The site on this 2Fe-2S iron-sulfur cluster-binding protein from Eubacteriales poses a mixed chemical problem. Lysines and arginines lie among hydrophobic side chains and cysteine-bearing loops, so a binder must accommodate charge, nonpolar surface and polar backbone together. Every structure and effect described here comes from computation, and none is measured.

The target sequence is: MKGNVVTLTSNNRETILKIAKEQNIKIKSFCKRGICGRCLVKVIDGNVSRPTEKEIKKIGQSGIKEGYRLACQTQFSGRLKLEV

The starting antibody Fv is: VH: EVQLQESGPSLVKPSQTLSLTCSVTGDSVTSDLWSWIRKFPGNKLEYMGYIDDDGSTGYHPSLKSRISITRDTSKNQYYLQLNSVTTEDTATYYCASEDGEVWGAGTTVTVSS VL: DIVLTQSPATLSVTPGDSVSLSCRASQSVHITLHWYQQKSHESPRLLIKYASNRESGIPSRFSGSGSGTDFTLSINSVETEDFGMYFCQQASSDLSTFGGGTKLEIK

This is the structural model for those sequences.
């Protein structure tokens, strides 16, 4: 399956994972604490919170620079376009 | 420091059930996703399945009818049960953490009559 | 299942050579692709996680690159301790899978 592009919308600052659940968009998640990395998404367009230390340690600076984030650790408000 | 150690029989007869234990030290068995992986003769690796932090499991489709992964949080262990084994199940069995950061030493299981 | 195809199957080199090992996925795994070394009678050793994030304690001569379906493990100036098997693993889907491996051997 090719990566699915989705758009999330939130009036409040919330994690990507929480908003995706509310909009019935499936993102894998086991630990929700940034440990397992199963919630990896790619941010295509939109503003998101700064990378956490856990995200940097697991994904690496290069992956962060390419737009990869952990949905359980990354917050946004407004409109966000992702590849899941 | 997280450490994983496999234990169980080294020889199992065809049609029997293979039962292995992975002992986890340095972390809780409920704080990560833990896997069973095996290496066949010929250096081929197969991801057998996992148990996650909420106890959900996932299994390789070819094993789904005869595999079970469980855990015991009081002993900080998780287990592999593989029913109805054949000689094709002869392999070295490993327990491992989610991202493969920690592996057990492996235990070689021979299925032979 | 996501199939990972590693090439070449065997790579014969002299210590000091620089090499690249290929892993191709049958569908996108984004960057959730890990590289392992396994020597005879040892457990696999994680080298690179998430395509390019070198694991702590791994020498800087190892590096990884790629995203989506095409991934490369590079070893600059191979040392004698580097000979052995190399595997890629995807952990993007619910069921993780491994490549068939590349054997790095002395010429």
């Amino acid at each position: 399956m090719k990566g699915n592009v989705v758009t999330l919308t939130s009036n409040n600052r919330e994690t990507i994972l929480k908003i995706a659940k509310e909009q019935n968009i499936k993102i894998k998640s086991f630990c929700k604490r940034g440990i397992c990395g199963r919630c990896l998404v790619k941010v295509i367009d939109g503003n998101v919170s700064r990378p956490t230390e856990k995200e940097i340690k697991k994904i690496g600076q290069s992956g962060i620079k390419e737009g990869y984030r952990l949905a359980c650790q990354t917050q946004f408000s407004g409109r966000l376009k992702l590849e899941v | 420091e997280v450490q994983l150690q496999e234990s169980g029989p080294s020889l199992v007869k065809p049609s029997q059930t293979l039962s292995l234990t992975c002992s986890v030290t340095g972390d809780s068995v409920t704080s990560d996703l833990w896997s069973w992986i095996r290496k066949f003769p010929g250096n081929k690796l197969e991801y057998m399945g996992y148990i996650d932090d909420d106890g959900s499991t996932g299994y390789h489709p070819s094993l789904k009818s005869r595999i079970s992964i469980t855990r015991d949080t009081s002993k900080n262990q998780y287990y592999l049960q593989l029913n109805s084994v054949t000689t094709e199940d002869t392999a070295t069995y490993y327990c491992a953490s989610e991202d493969g950061e920690v592996w057990g030493a492996g235990t070689t299981v021979t299925v032979s009559s | 299942d996501i199939v990972l195809t590693q090439s070449p199957a065997t790579l014969s080199v002299t210590p000091g050579d620089s090499v690249s090992l290929s892993c191709r996925a049958s569908q996108s795994v984004h960057i959730t692709l890990h590289w392992y070394q396994q020597k005879s009678h040892e457990s696999p050793r994680l080298l690179i996680k998430y395509a390019s994030n070198r694991e702590s304690g791994i020498p800087s001569r190892f590096s990884g690159s790629g995203s989506g379906t095409d991934f490369t493990l590079s070893i600059n100036s191979v040392e004698t301790e580097d000979f052995g098997m190399y595997f890629c693993q995807q952990a993007s889907s619910d069921l993780s899978t491994f490549g068939g491996g590349t054997k790095l051997e002395i010429k």

Numbering is sequential along each chain. Binder residues are marked heavy or light, and unmarked residues belong to the target. The starting design is the first baseline.

The light N53K variant is predicted to bind far less strongly. In CDR-L2, the asparagine hydrogen-bonds to the backbone of target K57 and K58 and lies against I59 and G60. Lysine yields no reliable bound structure, perhaps because a long cation suits neither this close backbone fit nor the neighbouring lysines.

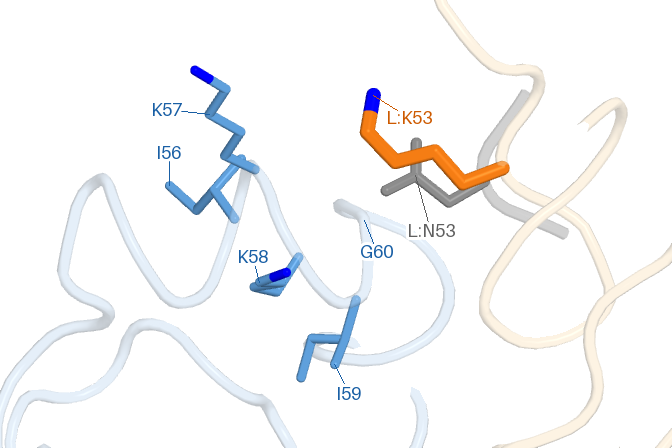
Light N53K is shown near target K57 to G60, with the old side chain gray, the new one orange and the target's residues blue. Here and below, any dashes link polar atoms that lie close in one sampled model; the text goes by what most predictions agree on, which may be fewer bonds.

Where light H30L is made, predicted affinity climbs sharply. The CDR-L1 histidine rests on target Y68, E83 and V84, whereas leucine meets L40, V41, E83 and V84. Light S28 also gains K2, and light Y50 gains L40. A branched hydrocarbon plausibly fits this largely nonpolar strand surface better than a polar ring. This variant becomes the baseline.

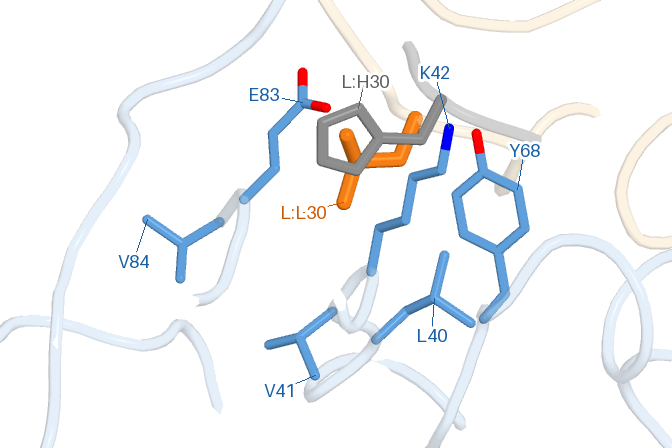
Light H30L is shown with target L40, V41, Y68, E83 and V84.

The heavy Y50G/light I31R variant is predicted to be a weaker binder than the baseline. Glycine gives up the tyrosine's packing on target F30, although heavy D52 now meets that ring. Arginine keeps Y68, reaches G63 and forms a salt bridge with E66, but loses the isoleucine's contact with L40. Either hydrophobic loss could be responsible.

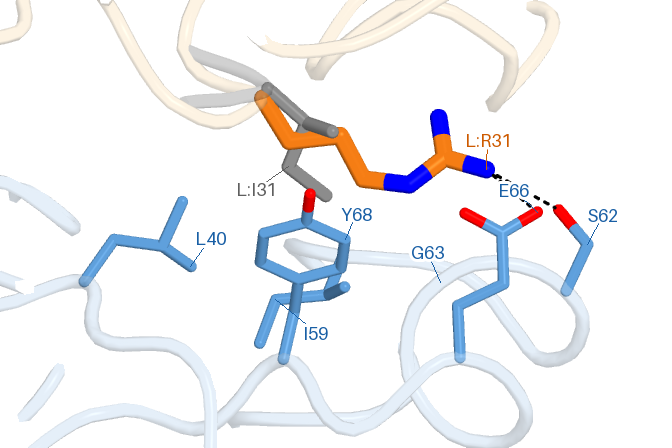
Light I31R is shown with target L40, G63, E66 and Y68.

With light S28Y/N53T, the modelled hold on the target is much looser. Tyrosine extends the serine's contact with target K2 to M1, G3 and E83, hydrogen-bonding to the last. Threonine replaces the asparagine's backbone bonds to K57 and K58 with a bond to the I59 backbone. That exchange may outweigh the added surface, though the substitutions are not separated.

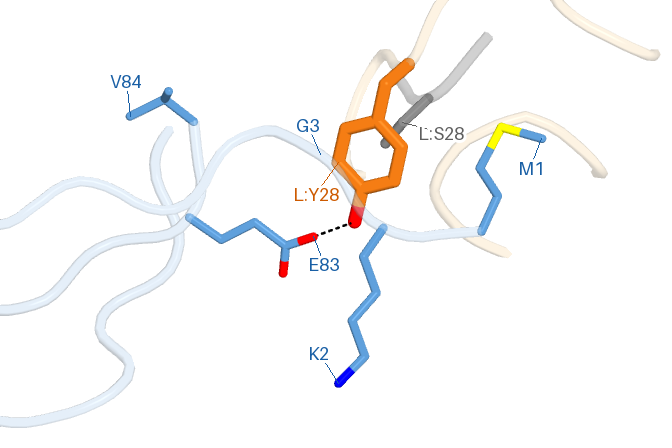
Light S28Y is shown with target M1, K2, G3 and E83.

The heavy D32E variant is expected to bind about as strongly as the baseline. Both acids only graze target I35, so the extra methylene appears to matter little, despite small contact changes elsewhere.

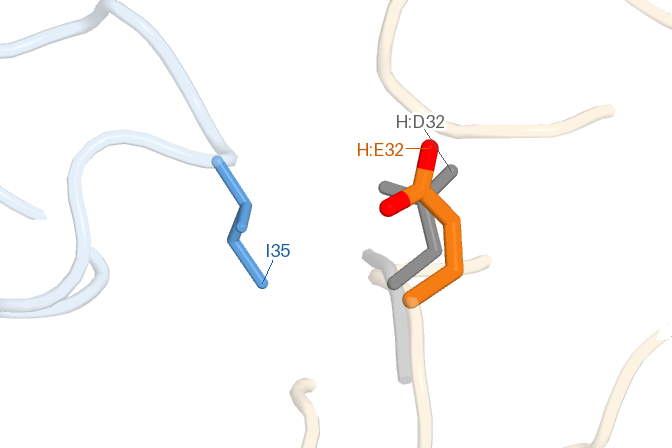
Heavy D32E is shown with target I35.

Where heavy S31P is made, predicted affinity is essentially preserved. Serine and proline alike sit at the margin of target I35, and CDR-H1 seems to tolerate the more rigid residue.

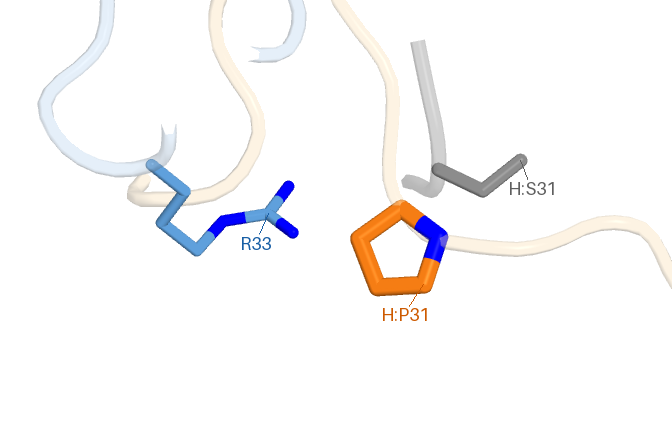
Heavy S31P is shown with target R33.

The light Y50T variant is expected to be a weaker binder than the baseline. The tyrosine spans target L40, K58 and I59. Threonine keeps the latter two and hydrogen-bonds to their backbone, but no longer reaches L40. The new bonds apparently do not make up for the ring's nonpolar coverage.

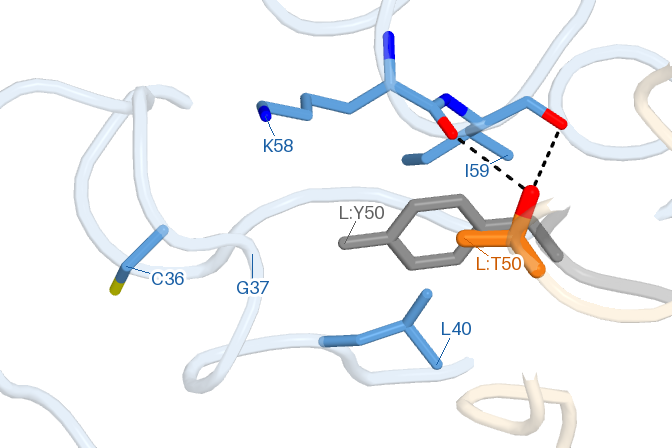
Light Y50T is shown with target L40, K58 and I59.

Light K49V loosens the computed hold. This framework lysine only brushes target K57 and K58, and valine only K58. Heavy D53 loses its packing against R33 and heavy E98 against C36, but the local contacts offer no clear explanation.

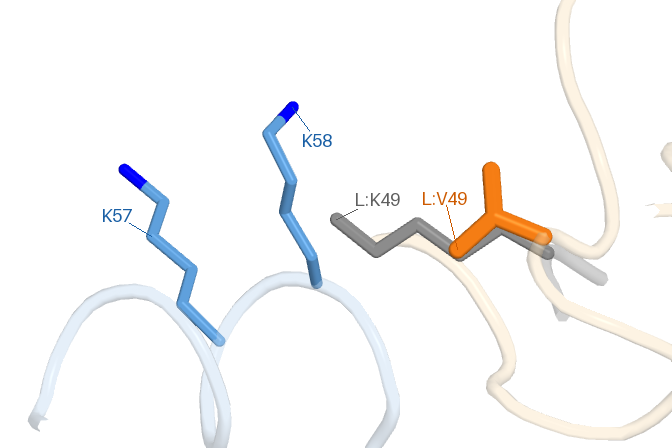
Light K49V is shown with target K57 and K58.

The heavy D52K/light S92H variant is predicted to bind more strongly. The CDR-H2 aspartate scarcely meets target F30, whereas lysine lies against it and hydrogen-bonds to the S29 backbone, a role suited to a long aliphatic stem with a terminal donor. In CDR-L3, the serine's marginal contact with K28 becomes a hydrogen bond from the histidine's backbone. Light Q27 gains M1, while heavy D53 loses its salt bridge with R33. Neither substitution can be credited alone, and both enter the baseline.

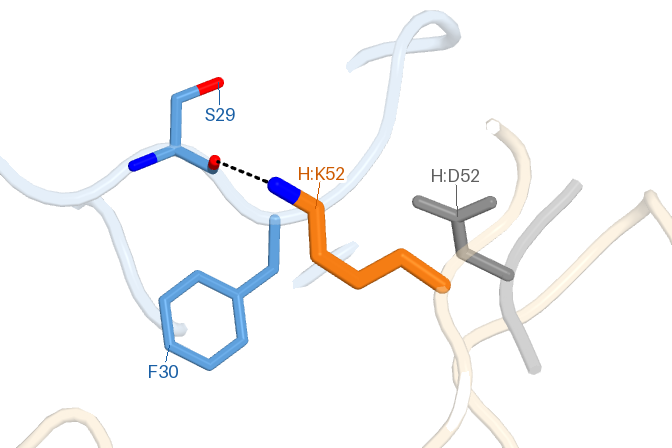
Heavy D52K is shown with target S29 and F30.

Where light L30T/N53D is made, predicted affinity falls steeply and the binder shifts on the target. The leucine, which in this baseline covers target L40, V41, Y68, E83 and V84, gives way to a threonine that hardly reaches L40. Aspartate retains only G60 and loses the backbone bonds to K57 and K58, consistent with its lack of an amide donor. Both changes could contribute, and the return of the R33 salt bridge does not rescue the pair.

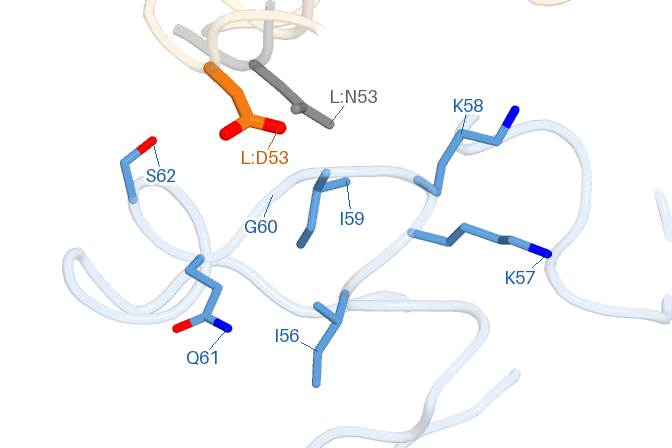
Light N53D is shown with target K57, K58, I59 and G60.

The heavy D53H variant is predicted to be much like the baseline in binding. Either side chain only skirts target F30, C31 and K32, so the charge here seems dispensable.

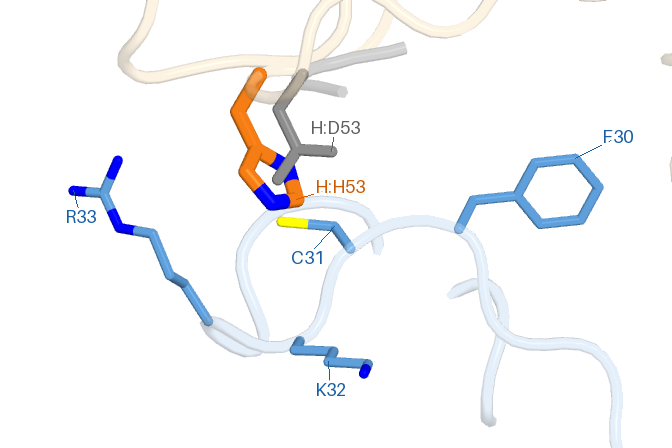
Heavy D53H is shown with target F30, C31 and K32.

With heavy D53H/E98D, the modelled hold is neither appreciably tighter nor looser. The histidine now hydrogen-bonds to the target's F30 backbone and rests on C31 and K32, without evident benefit. In CDR-H3, aspartate retains the glutamate's salt bridge with R38, suggesting that either acid is long enough.

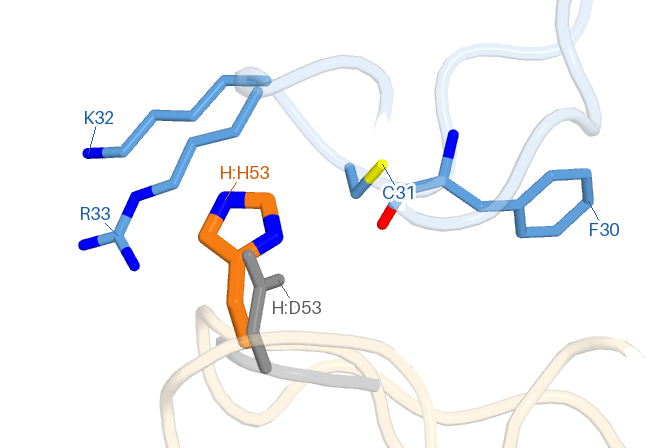
Heavy D53H is shown with target F30, C31, K32 and R33.

The light L30R/S52G variant is expected to bind less strongly. Arginine keeps target L40 and Y68 and bonds to the L40 backbone, but abandons V41, E83 and V84, while light Y50 loses G37 and L40. Serine and glycine are equally remote from S62, which makes the leucine's removal the likelier, though unproven, cause.

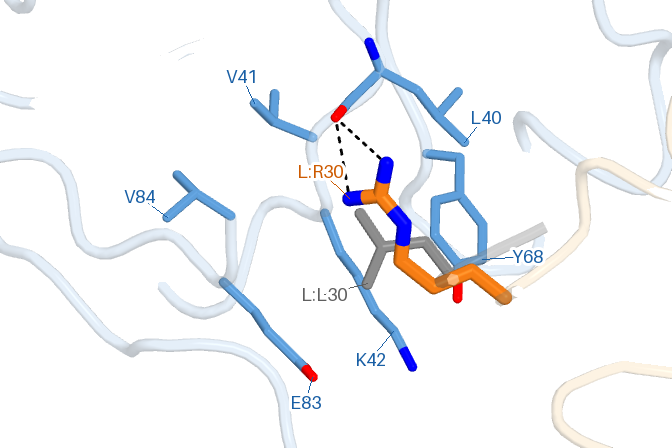
Light L30R is shown with target L40, V41, Y68, E83 and V84.

Where light S28T/N53S is made, predicted affinity slips. Threonine firms up a marginal contact with target K2, but the serine replacing the asparagine loses the backbone bonds to K57 and K58 and only skims I59 and G60. It may simply be too short, although its effect is not isolated.

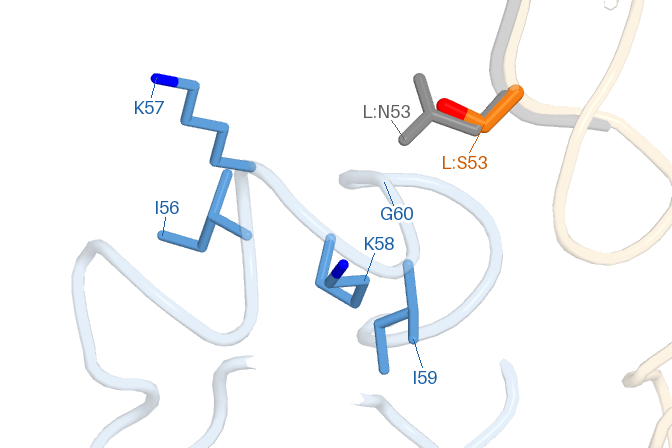
Light N53S is shown with target K57, K58, I59 and G60.

The heavy L33V variant is computed to be comparable to the baseline in binding. Valine, like leucine, sits against target F30, so the smaller hydrocarbon seems sufficient. Heavy D53 regains its R33 salt bridge with no evident advantage.

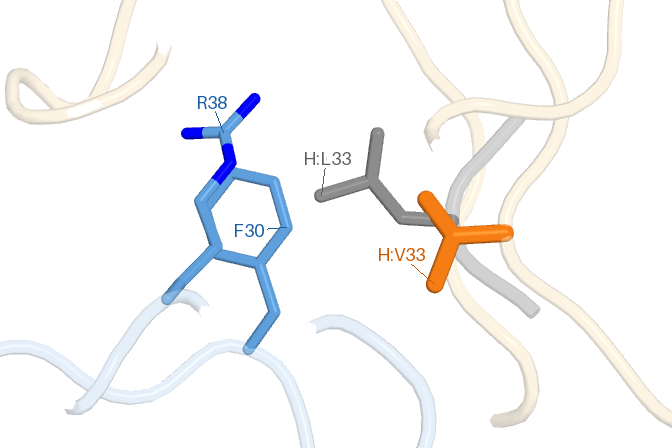
Heavy L33V is shown with target F30 and R38.

With heavy L33Y/light S93H, the predicted hold is looser. Tyrosine keeps target F30, bonds to its backbone and adds C31 and C36. Histidine, however, loses the serine's backbone hydrogen bond with R38 and is left with only fleeting contact there and at K28. The lost bond or the added bulk could account for the decline.

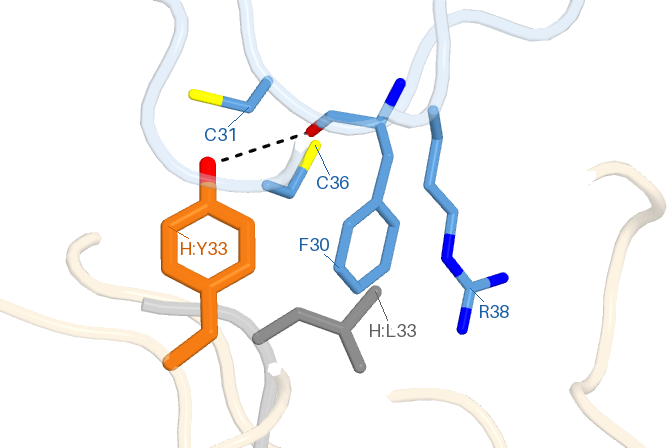
Heavy L33Y is shown with target F30, C31 and C36.

The best design overall carries light H30L, heavy D52K and light S92H. Its modelled interface is confident, and it is predicted to bind far more strongly than the starting antibody.

Its sequence is: VH: EVQLQESGPSLVKPSQTLSLTCSVTGDSVTSDLWSWIRKFPGNKLEYMGYIKDDGSTGYHPSLKSRISITRDTSKNQYYLQLNSVTTEDTATYYCASEDGEVWGAGTTVTVSS VL: DIVLTQSPATLSVTPGDSVSLSCRASQSVLITLHWYQQKSHESPRLLIKYASNRESGIPSRFSGSGSGTDFTLSINSVETEDFGMYFCQQAHSDLSTFGGGTKLEIK

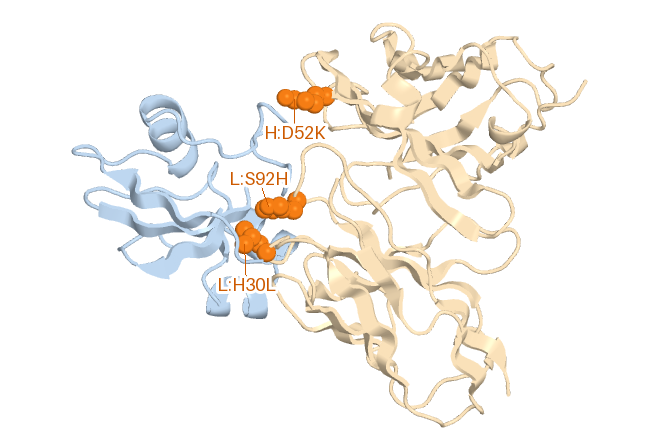
The whole final complex is shown with the target pale blue, the binder pale orange and the side chains that differ from the start as orange spheres.

Against this target, the predictions favor hydrophobic coverage of the surface around L40, bordered by precise backbone hydrogen bonds. Leucine at light 30 is the best-supported gain, with light I31 and the ring of light Y50 completing the patch. Light 53 favors asparagine, whose amide engages the K57 and K58 backbone, and every variant that replaces it fares worse. Around F30, the favored arrangement retains heavy Y50 and an aliphatic residue at heavy 33, with heavy K52 supported only jointly with light H92. Either acid at heavy 98 pairs with R38, whose hydrogen bonds to the backbone of light S93 and D94 appear worth preserving, while heavy D99 pairs with K58 but remains untested. Heavy 31, 32 and 53 tolerate the changes tried. The predictions argue against replacing light K49 with valine, placing short polar or charged side chains on the hydrophobic patch, or giving up established packing and backbone bonds merely to add contacts elsewhere.